Researcher: A tryptophan sits on a strand of our target, an NlpC/P60 domain-containing protein from Burkholderiales.

The target sequence is MNATDANRYIGLPWRSGARGPDAFDCWGLLAWVQVHHFGVALPDLPSFLDDRRDLYQAMVETDRWRVVPTAFHGCGVLLRGGDRPHVGVYLEIDSGGVLHAQEGSGVVWTELRNLKRMGYPRASWYRL

The starting nanobody, our first template, is QVQLVESGGGLVQAGGSLRLSCAASGNLDDVLAVGWYRQTPGSQRELVATINYFGSNAAGNTNYVDSVKGRFTISGDNAKNTVYLQMSSLKPEDTAVYYCNLLQWDDSKGRWENYWGQGTQVTVSS

This is the structural model for those sequences.
């Protein structure tokens, strides 16, 4: 997945339970990118699941995800620091960053060096 | 503290052209994307076109929904803080209120925010 692929998602709307192609929630975007750009099928979550526990359970308890010490291109990301846990995909584009669908904002890009300043002081990287 | 003012809407005959303008003012730091959306009564706003600055492309990356590709062109003039939507080969189905949108980091809220103009009506008669 390169910058040309990724830029097509920027600015697409966020909608609870959305799984693409025209709108996403945070899990929906991660699942879509993994399938369409990295060839990895993720478990399908029930519609309207945006609860922190369900997202955390999907990332860590499915045996499909392993925590890794260093981000790599296409890895899953668990972002913590706000009211709710949040997920996205890490891409080694420019200086590296996270592509994610944020409630109220849509699909956005957050550079790795800016994660703490932007409310995500803790990130965990996952291999599928 | 961003303000967006749309202009250039109006009534036009099918096959005609219009140019929409969106003038932005206030704090314009940390803008990720600028775009045009449209809305018909009873529907949600839909994305029409965007410019985003992902991937170190200073000219911006342009994207269009399929229904407007080849007919609409989004462009920017950074010196005037203005984004344009050049619409041509207009169809009655393009009739809608068109909204300018700016996606920007809001330091006070600690998140990306969408800012919207008031909208400008485009009506395409057959």
């Amino acid at each position: 997945m390169n910058a040309t692929d990724a830029n097509r998602y920027i600015g697409l709307p966020w909608r609870s339970g959305a799984r693409g192609p025209d709108a996403f929630d945070c899990w929906g975007l991660l699942a879509w990118v993994q399938v369409h750009h990295f060839g990895v099928a993720l478990p399908d979550l029930p519609s309207f699941l945006d609860d922190r526990r369900d997202l955390y359970q999907a990332m860590v308890e499915t045996d499909r995800w392993r925590v890794v010490p260093t981000a790599f291109h296409g890895c899953g990301v668990l972002l913590r620091g706000g009211d709710r846990p949040h997920v996205g995909v890490y891409l080694e584009i420019d200086s590296g960053g996270v592509l994610h669908a944020q409630e109220g904002s849509g699909v956005v890009w957050t550079e790795l060096r800016n994660l703490k300043r932007m409310g995500y002081p803790r990130a965990s990287w996952y291999r599928l | 503290q961003v303000q967006l003012v749309e202009s250039g809407g109006g009534l036009v005959q099918a096959g005609g052209s219009l140019r929409l303008s969106c003038a932005a003012s206030g704090n314009l730091d940390d803008v990720l994307a600028v775009g045009w959306y449209r809305q018909t009564p009873g529907s949600q706003r839909e994305l029409v076109a965007t410019i985003n600055y992902f991937g170190s492309n200073a000219a911006g990356n342009t994207n269009y929904v399929d229904s407007v590709k080849g007919r609409f062109t989004i462009s920017g003039d950074n010196a005037k803080n203005t984004v344009y939507l050049q619409m041509s080969s207009l169809k009655p189905e393009d009739t809608a209120v068109y909204y300018c949108n700016l996606l920007q980091w809001d330091d006070s809220k600690g998140r990306w925010e969408n800012y919207w103009g008031q909208g400008t009506q485009v009506t395409v008669s057959s």

What does it touch?

Modeller: Numbering each chain sequentially, it covers that tryptophan, the target's Trp109, along with Val108 and Ile10, and reaches helices carrying Asn7 and Arg117. All structures and binding effects here are inferred by computation, not observed.

Researcher: What do the nanobody edits Leu32→Tyr and Trp105→Tyr do together?

Modeller: Predicted affinity is much lower. In the template, CDR1's Leu32 rests on the target's Ile10, Val108 and Trp109, and CDR3's Trp105 on its Met118. The variant has no reliable pose, and neither edit can be singled out.

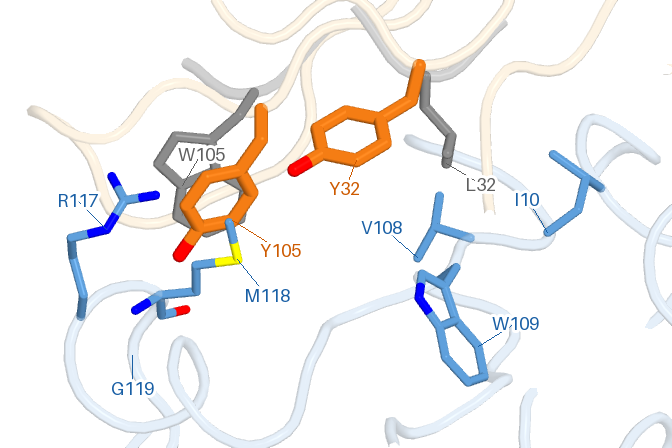
Leu32→Tyr and Trp105→Tyr overlaid on the template pose near Ile10, Trp109 and Met118, with old side chains gray, new ones orange and target residues blue. Only one of the repeated predictions is pictured each time, with dashes for its possible hydrogen bonds; a bond that most other predictions lack is treated as absent in the text.

Researcher: And Leu32→Met alone?

Modeller: It is predicted to be harmful, and the pose is uncertain. Methionine is also hydrophobic, but branched leucine may fit that patch more snugly.

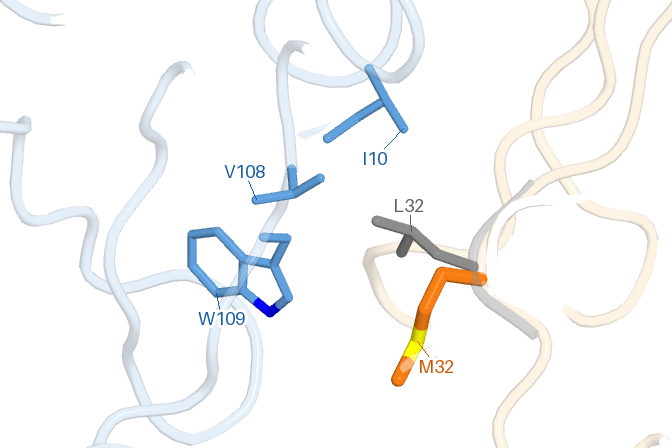
Leu32→Met overlaid on the template pose beside the target's Ile10, Val108 and Trp109.

Researcher: What about Trp112→His in CDR3?

Modeller: Predicted affinity is much higher, making this the template. Histidine keeps the backbone hydrogen bond to the target's Ser105 and the packing on Val108, loses Met118, and trades a hydrogen bond to Thr110 for one to Trp109's backbone. The smaller ring may sit better against the strand. Elsewhere, binder Trp105 gains the target's Asn114 and Arg117, and binder Gln44 bonds to its Arg15.

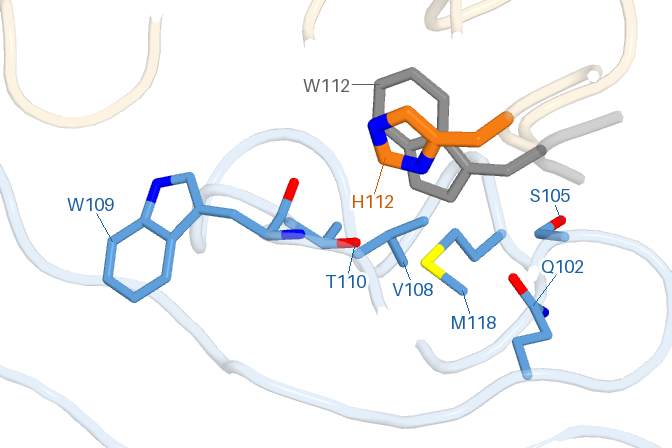
Trp112→His with the target's Ser105, Val108, Trp109 and Thr110.

Researcher: Phe54→Val, in CDR2?

Modeller: It is predicted to be harmless, with no real gain, so the template stays. Valine gives up the target's Ala3 and Ala6, keeps Asn7, Ile93 and Trp109, and adds Ile10 and a backbone hydrogen bond to Asn7. The aromatic ring seems dispensable.

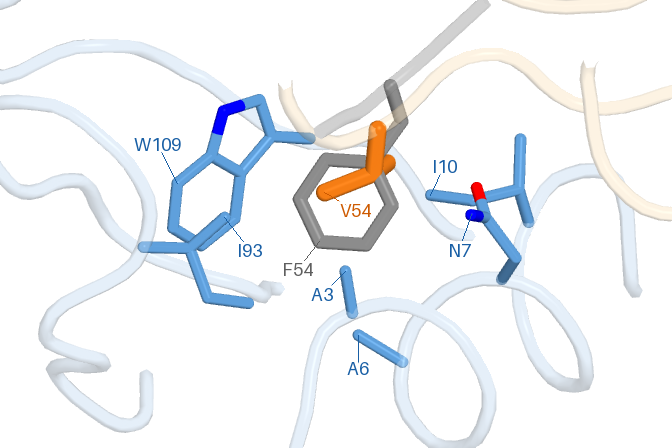
Phe54→Val among the target's Ala3, Asn7, Ile93 and Trp109.

Researcher: How does Asn52→Arg fare, also in CDR2?

Modeller: Predicted affinity is higher, and the edit joins the template. Asparagine hydrogen-bonded to the side chain and backbone of the target's Asn7. Arginine bonds to the backbones of both Asn7 and Ile10 and still packs on them. Its long reach and several donors probably suit those carbonyls.

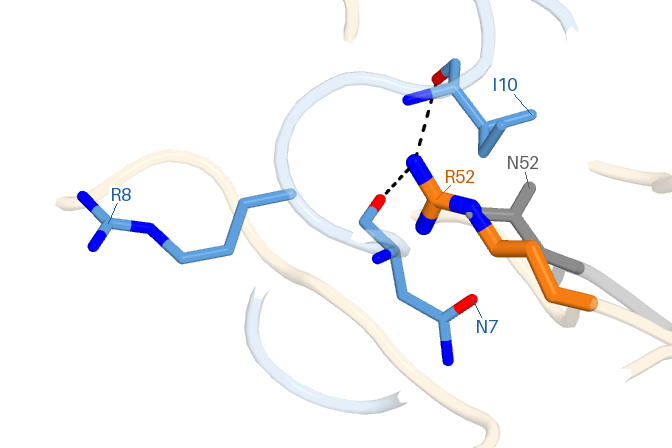
Asn52→Arg beside the target's Asn7, Arg8 and Ile10.

Researcher: And Asp107→Gly in CDR3?

Modeller: That is predicted to be very harmful. Aspartate packed on the target's Arg117 and formed a salt bridge with it, whereas glycine offers only a backbone hydrogen bond. Losing the charge pair, and perhaps loosening the loop, could explain the drop.

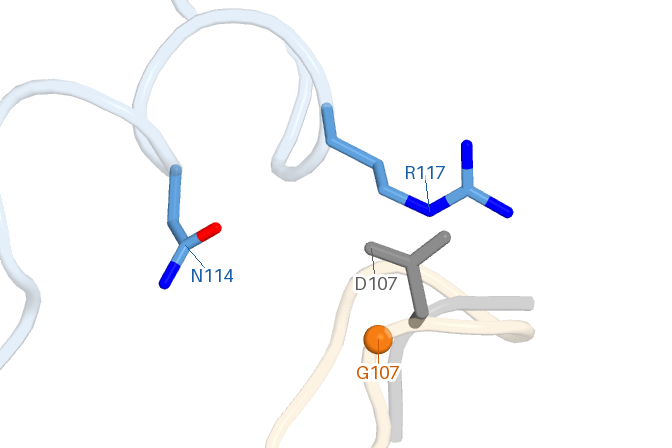
Asp107→Gly near the target's Asn114 and Arg117.

Researcher: What of Leu103→Val with Trp105→Lys, both in CDR3?

Modeller: Predicted affinity is far lower, with no dependable pose. Leucine covered the target's Val108, and tryptophan its Asn114, Arg117 and Met118. Valine may fall short, or lysine may be repelled by Arg117; the pair cannot tell us which.

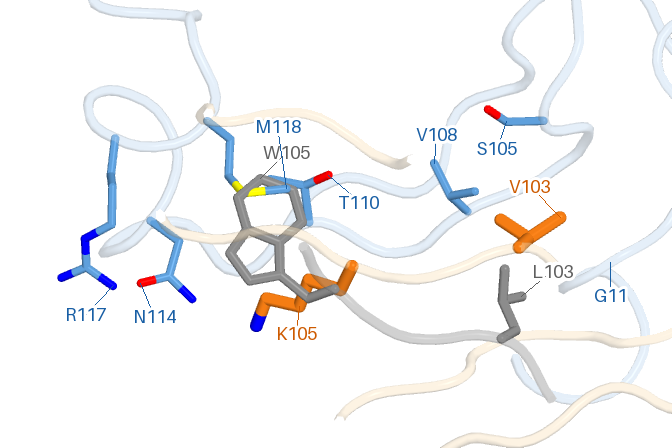
Leu103→Val and Trp105→Lys near the target's Val108, Arg117 and Met118.

Researcher: Leu32→Gly?

Modeller: The edit is predicted to be strongly harmful. Leucine lay against the target's Ile10 and Val108, while glycine only grazes Ile10, probably leaving the patch uncovered. A new salt bridge from binder Asp29 to the target's Arg117 does not compensate.

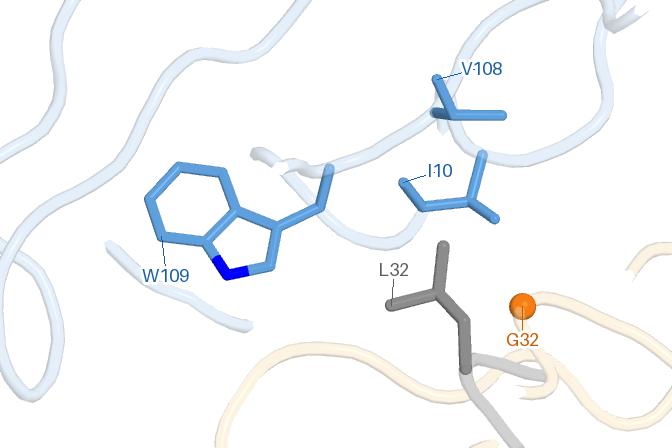
Leu32→Gly facing the target's Ile10, Val108 and Trp109.

Researcher: How about Gly55→Thr in CDR2 with Leu103→Trp?

Modeller: Together they give much lower predicted affinity. Position 55 loses its backbone hydrogen bond to the target's Asp94, and position 103 leaves the target's Val108 for Gly11 and Ser105. The pose shifts, perhaps to accommodate the added bulk, though either edit could be responsible.

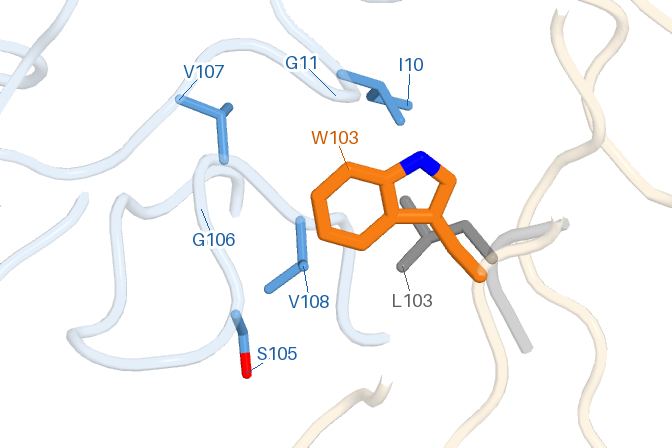
Leu103→Trp with the target's Gly11, Ser105 and Val108.

Researcher: And Gly55→Leu by itself?

Modeller: Predicted affinity is sharply lower. The backbone hydrogen bond to the target's Asp94 gives way to packing against it, although binder Ser56 gains a bond there. A greasy side chain is a poor partner for a carboxylate, and the loop may need glycine's flexibility.

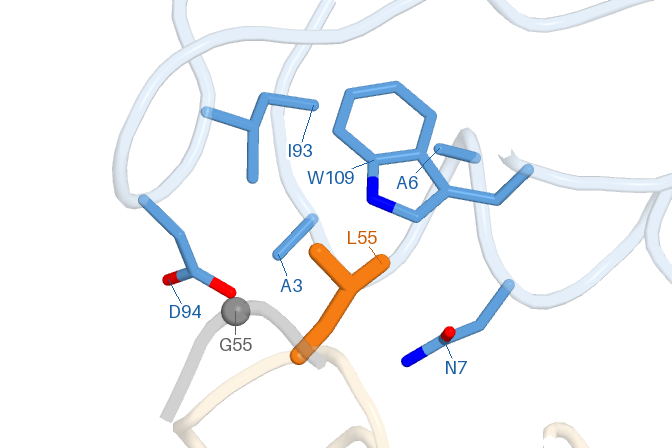
Gly55→Leu near the target's Ile93, Asp94 and Trp109.

Researcher: What does Arg111→Tyr do in CDR3?

Modeller: It is predicted to be very harmful, and no trustworthy pose emerges. Arginine only brushed the target's Gln102 and Ser105, so its contacts do not explain this.

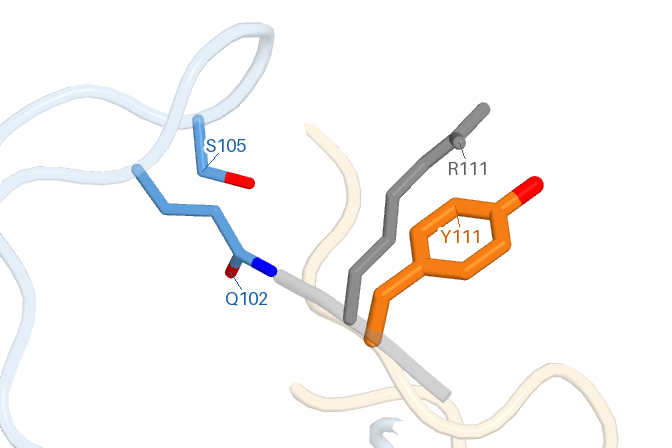
Arg111→Tyr overlaid on the template pose by the target's Gln102 and Ser105.

Researcher: Arg111→Asn with His112→Ala?

Modeller: Predicted affinity is far lower and the pose is unresolved. Alanine removes the ring that packed on the target's Val108 and Thr110, but the effect cannot be separated from losing arginine.

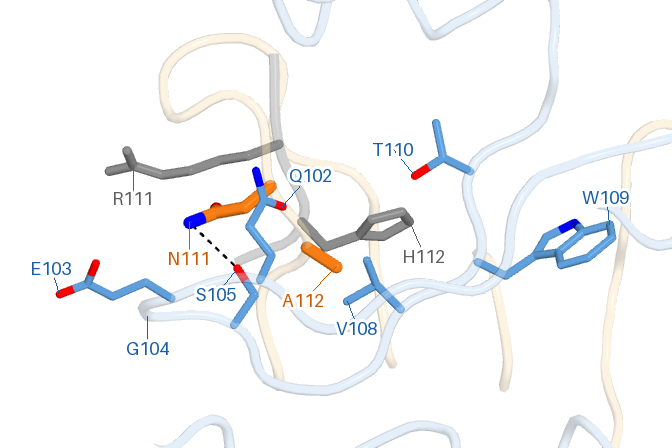
Arg111→Asn and His112→Ala near the target's Gln102, Ser105, Val108 and Thr110.

Researcher: And Arg52→Lys?

Modeller: Here predicted affinity is lower. Lysine keeps the charge, the packing and the hydrogen bonds to the backbones of the target's Asn7 and Ile10. The contacts leave the difference unexplained, though arginine's flat guanidinium group may bond with better geometry.

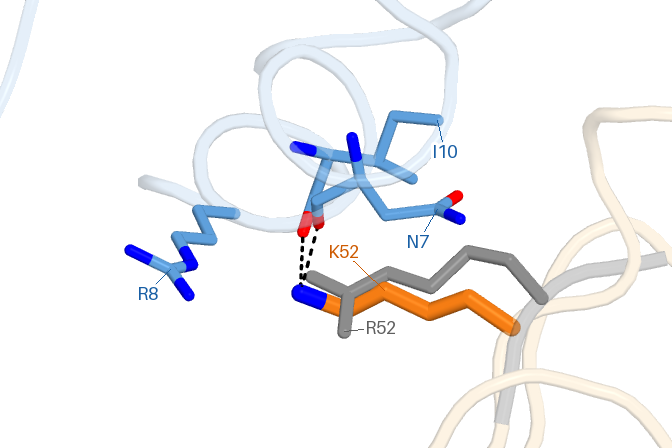
Arg52→Lys beside the target's Asn7, Arg8 and Ile10.

Researcher: What about Arg111→Ser?

Modeller: It is predicted to be highly harmful, again without a reliable pose. With both large and small replacements faring badly, this lightly touching arginine may matter through its charge or by shaping CDR3.

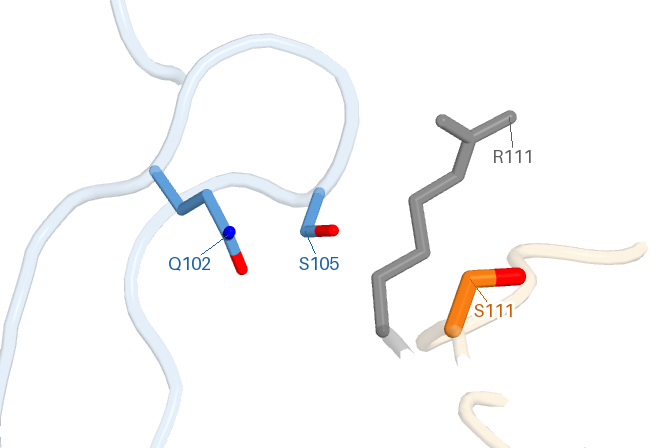
Arg111→Ser overlaid on the template pose by the target's Gln102 and Ser105.

Researcher: Phe54→Ser with Asn57→His, both in CDR2?

Modeller: The pair is predicted to be helpful and enters the template. Serine replaces packing on the target's Ala6, Asn7, Ile10, Ile93 and Trp109 with hydrogen bonds to Trp109 and Glu111. Position 57 makes no lasting contact before or after, yet neither edit is isolated. Binder Asp30 gains a salt bridge to the target's Arg117, while Gly55 loses its bond to Asp94 and Trp105 retains only Met118.

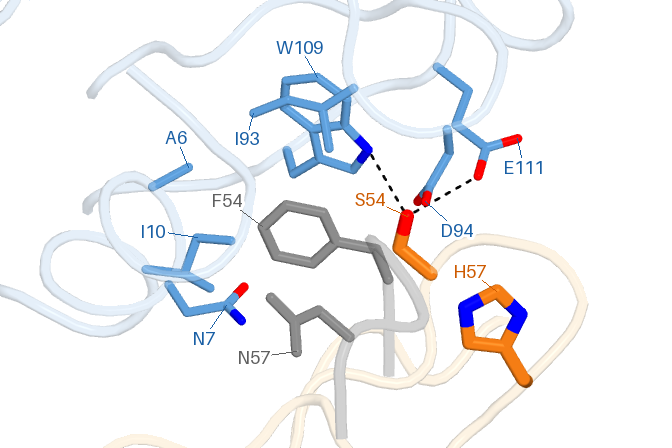
Phe54→Ser and Asn57→His with the target's Asn7, Ile93, Trp109 and Glu111.

Researcher: And Trp105→Thr?

Modeller: Predicted affinity is much lower. Threonine still touches the target's Met118, but presumably covers less of it. Binder Arg111 also loses the target's Gly104, and a regained salt bridge from binder Asp107 to Arg117 does not make up the difference.

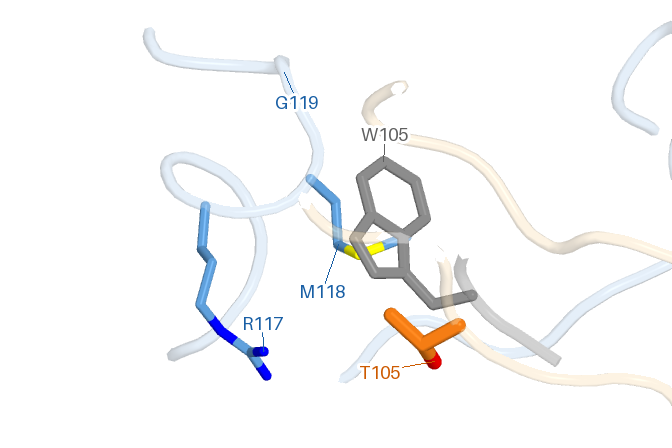
Trp105→Thr beside the target's Arg117, Met118 and Gly119.

Researcher: Which design comes out best overall?

Modeller: The one carrying Trp112→His, Asn52→Arg, Phe54→Ser and Asn57→His. Its predicted affinity is far higher than the start's, and its modelled interface is confident.

Its sequence is QVQLVESGGGLVQAGGSLRLSCAASGNLDDVLAVGWYRQTPGSQRELVATIRYSGSHAAGNTNYVDSVKGRFTISGDNAKNTVYLQMSSLKPEDTAVYYCNLLQWDDSKGRHENYWGQGTQVTVSS

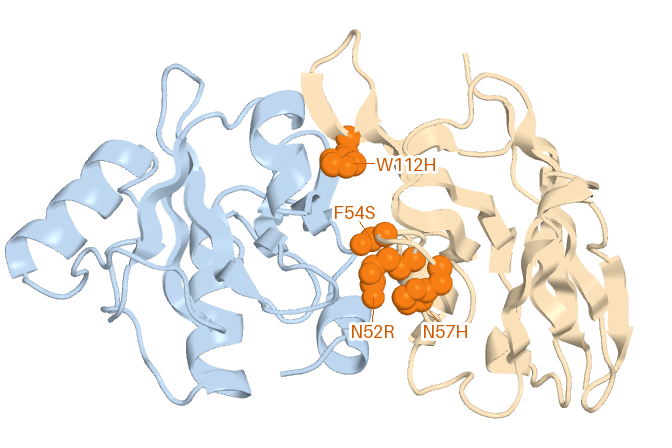
The final complex, with the target pale blue, the binder pale orange and the side chains that differ from the start as orange spheres.

Researcher: So what does this target want from a binder?

Modeller: The predictions favor hydrophobic cover: binder Leu32 over the target's Ile10, Val108 and Trp109, Leu103 on Val108, and a large Trp105 on Met118. Against the strand, they prefer compact histidine to tryptophan at binder position 112. They favor arginine at 52, which meets the target's Asn7, Ile10 and finally Asp94, and acidic side chains near its Arg117. Binder position 54 accepts small residues, with serine able to bond to the target's Trp109 and Glu111. They disfavor shrinking Leu32 or Trp105, stripping Asp107's side chain, adding bulk at Gly55, and replacing Arg111, however slight its contacts look.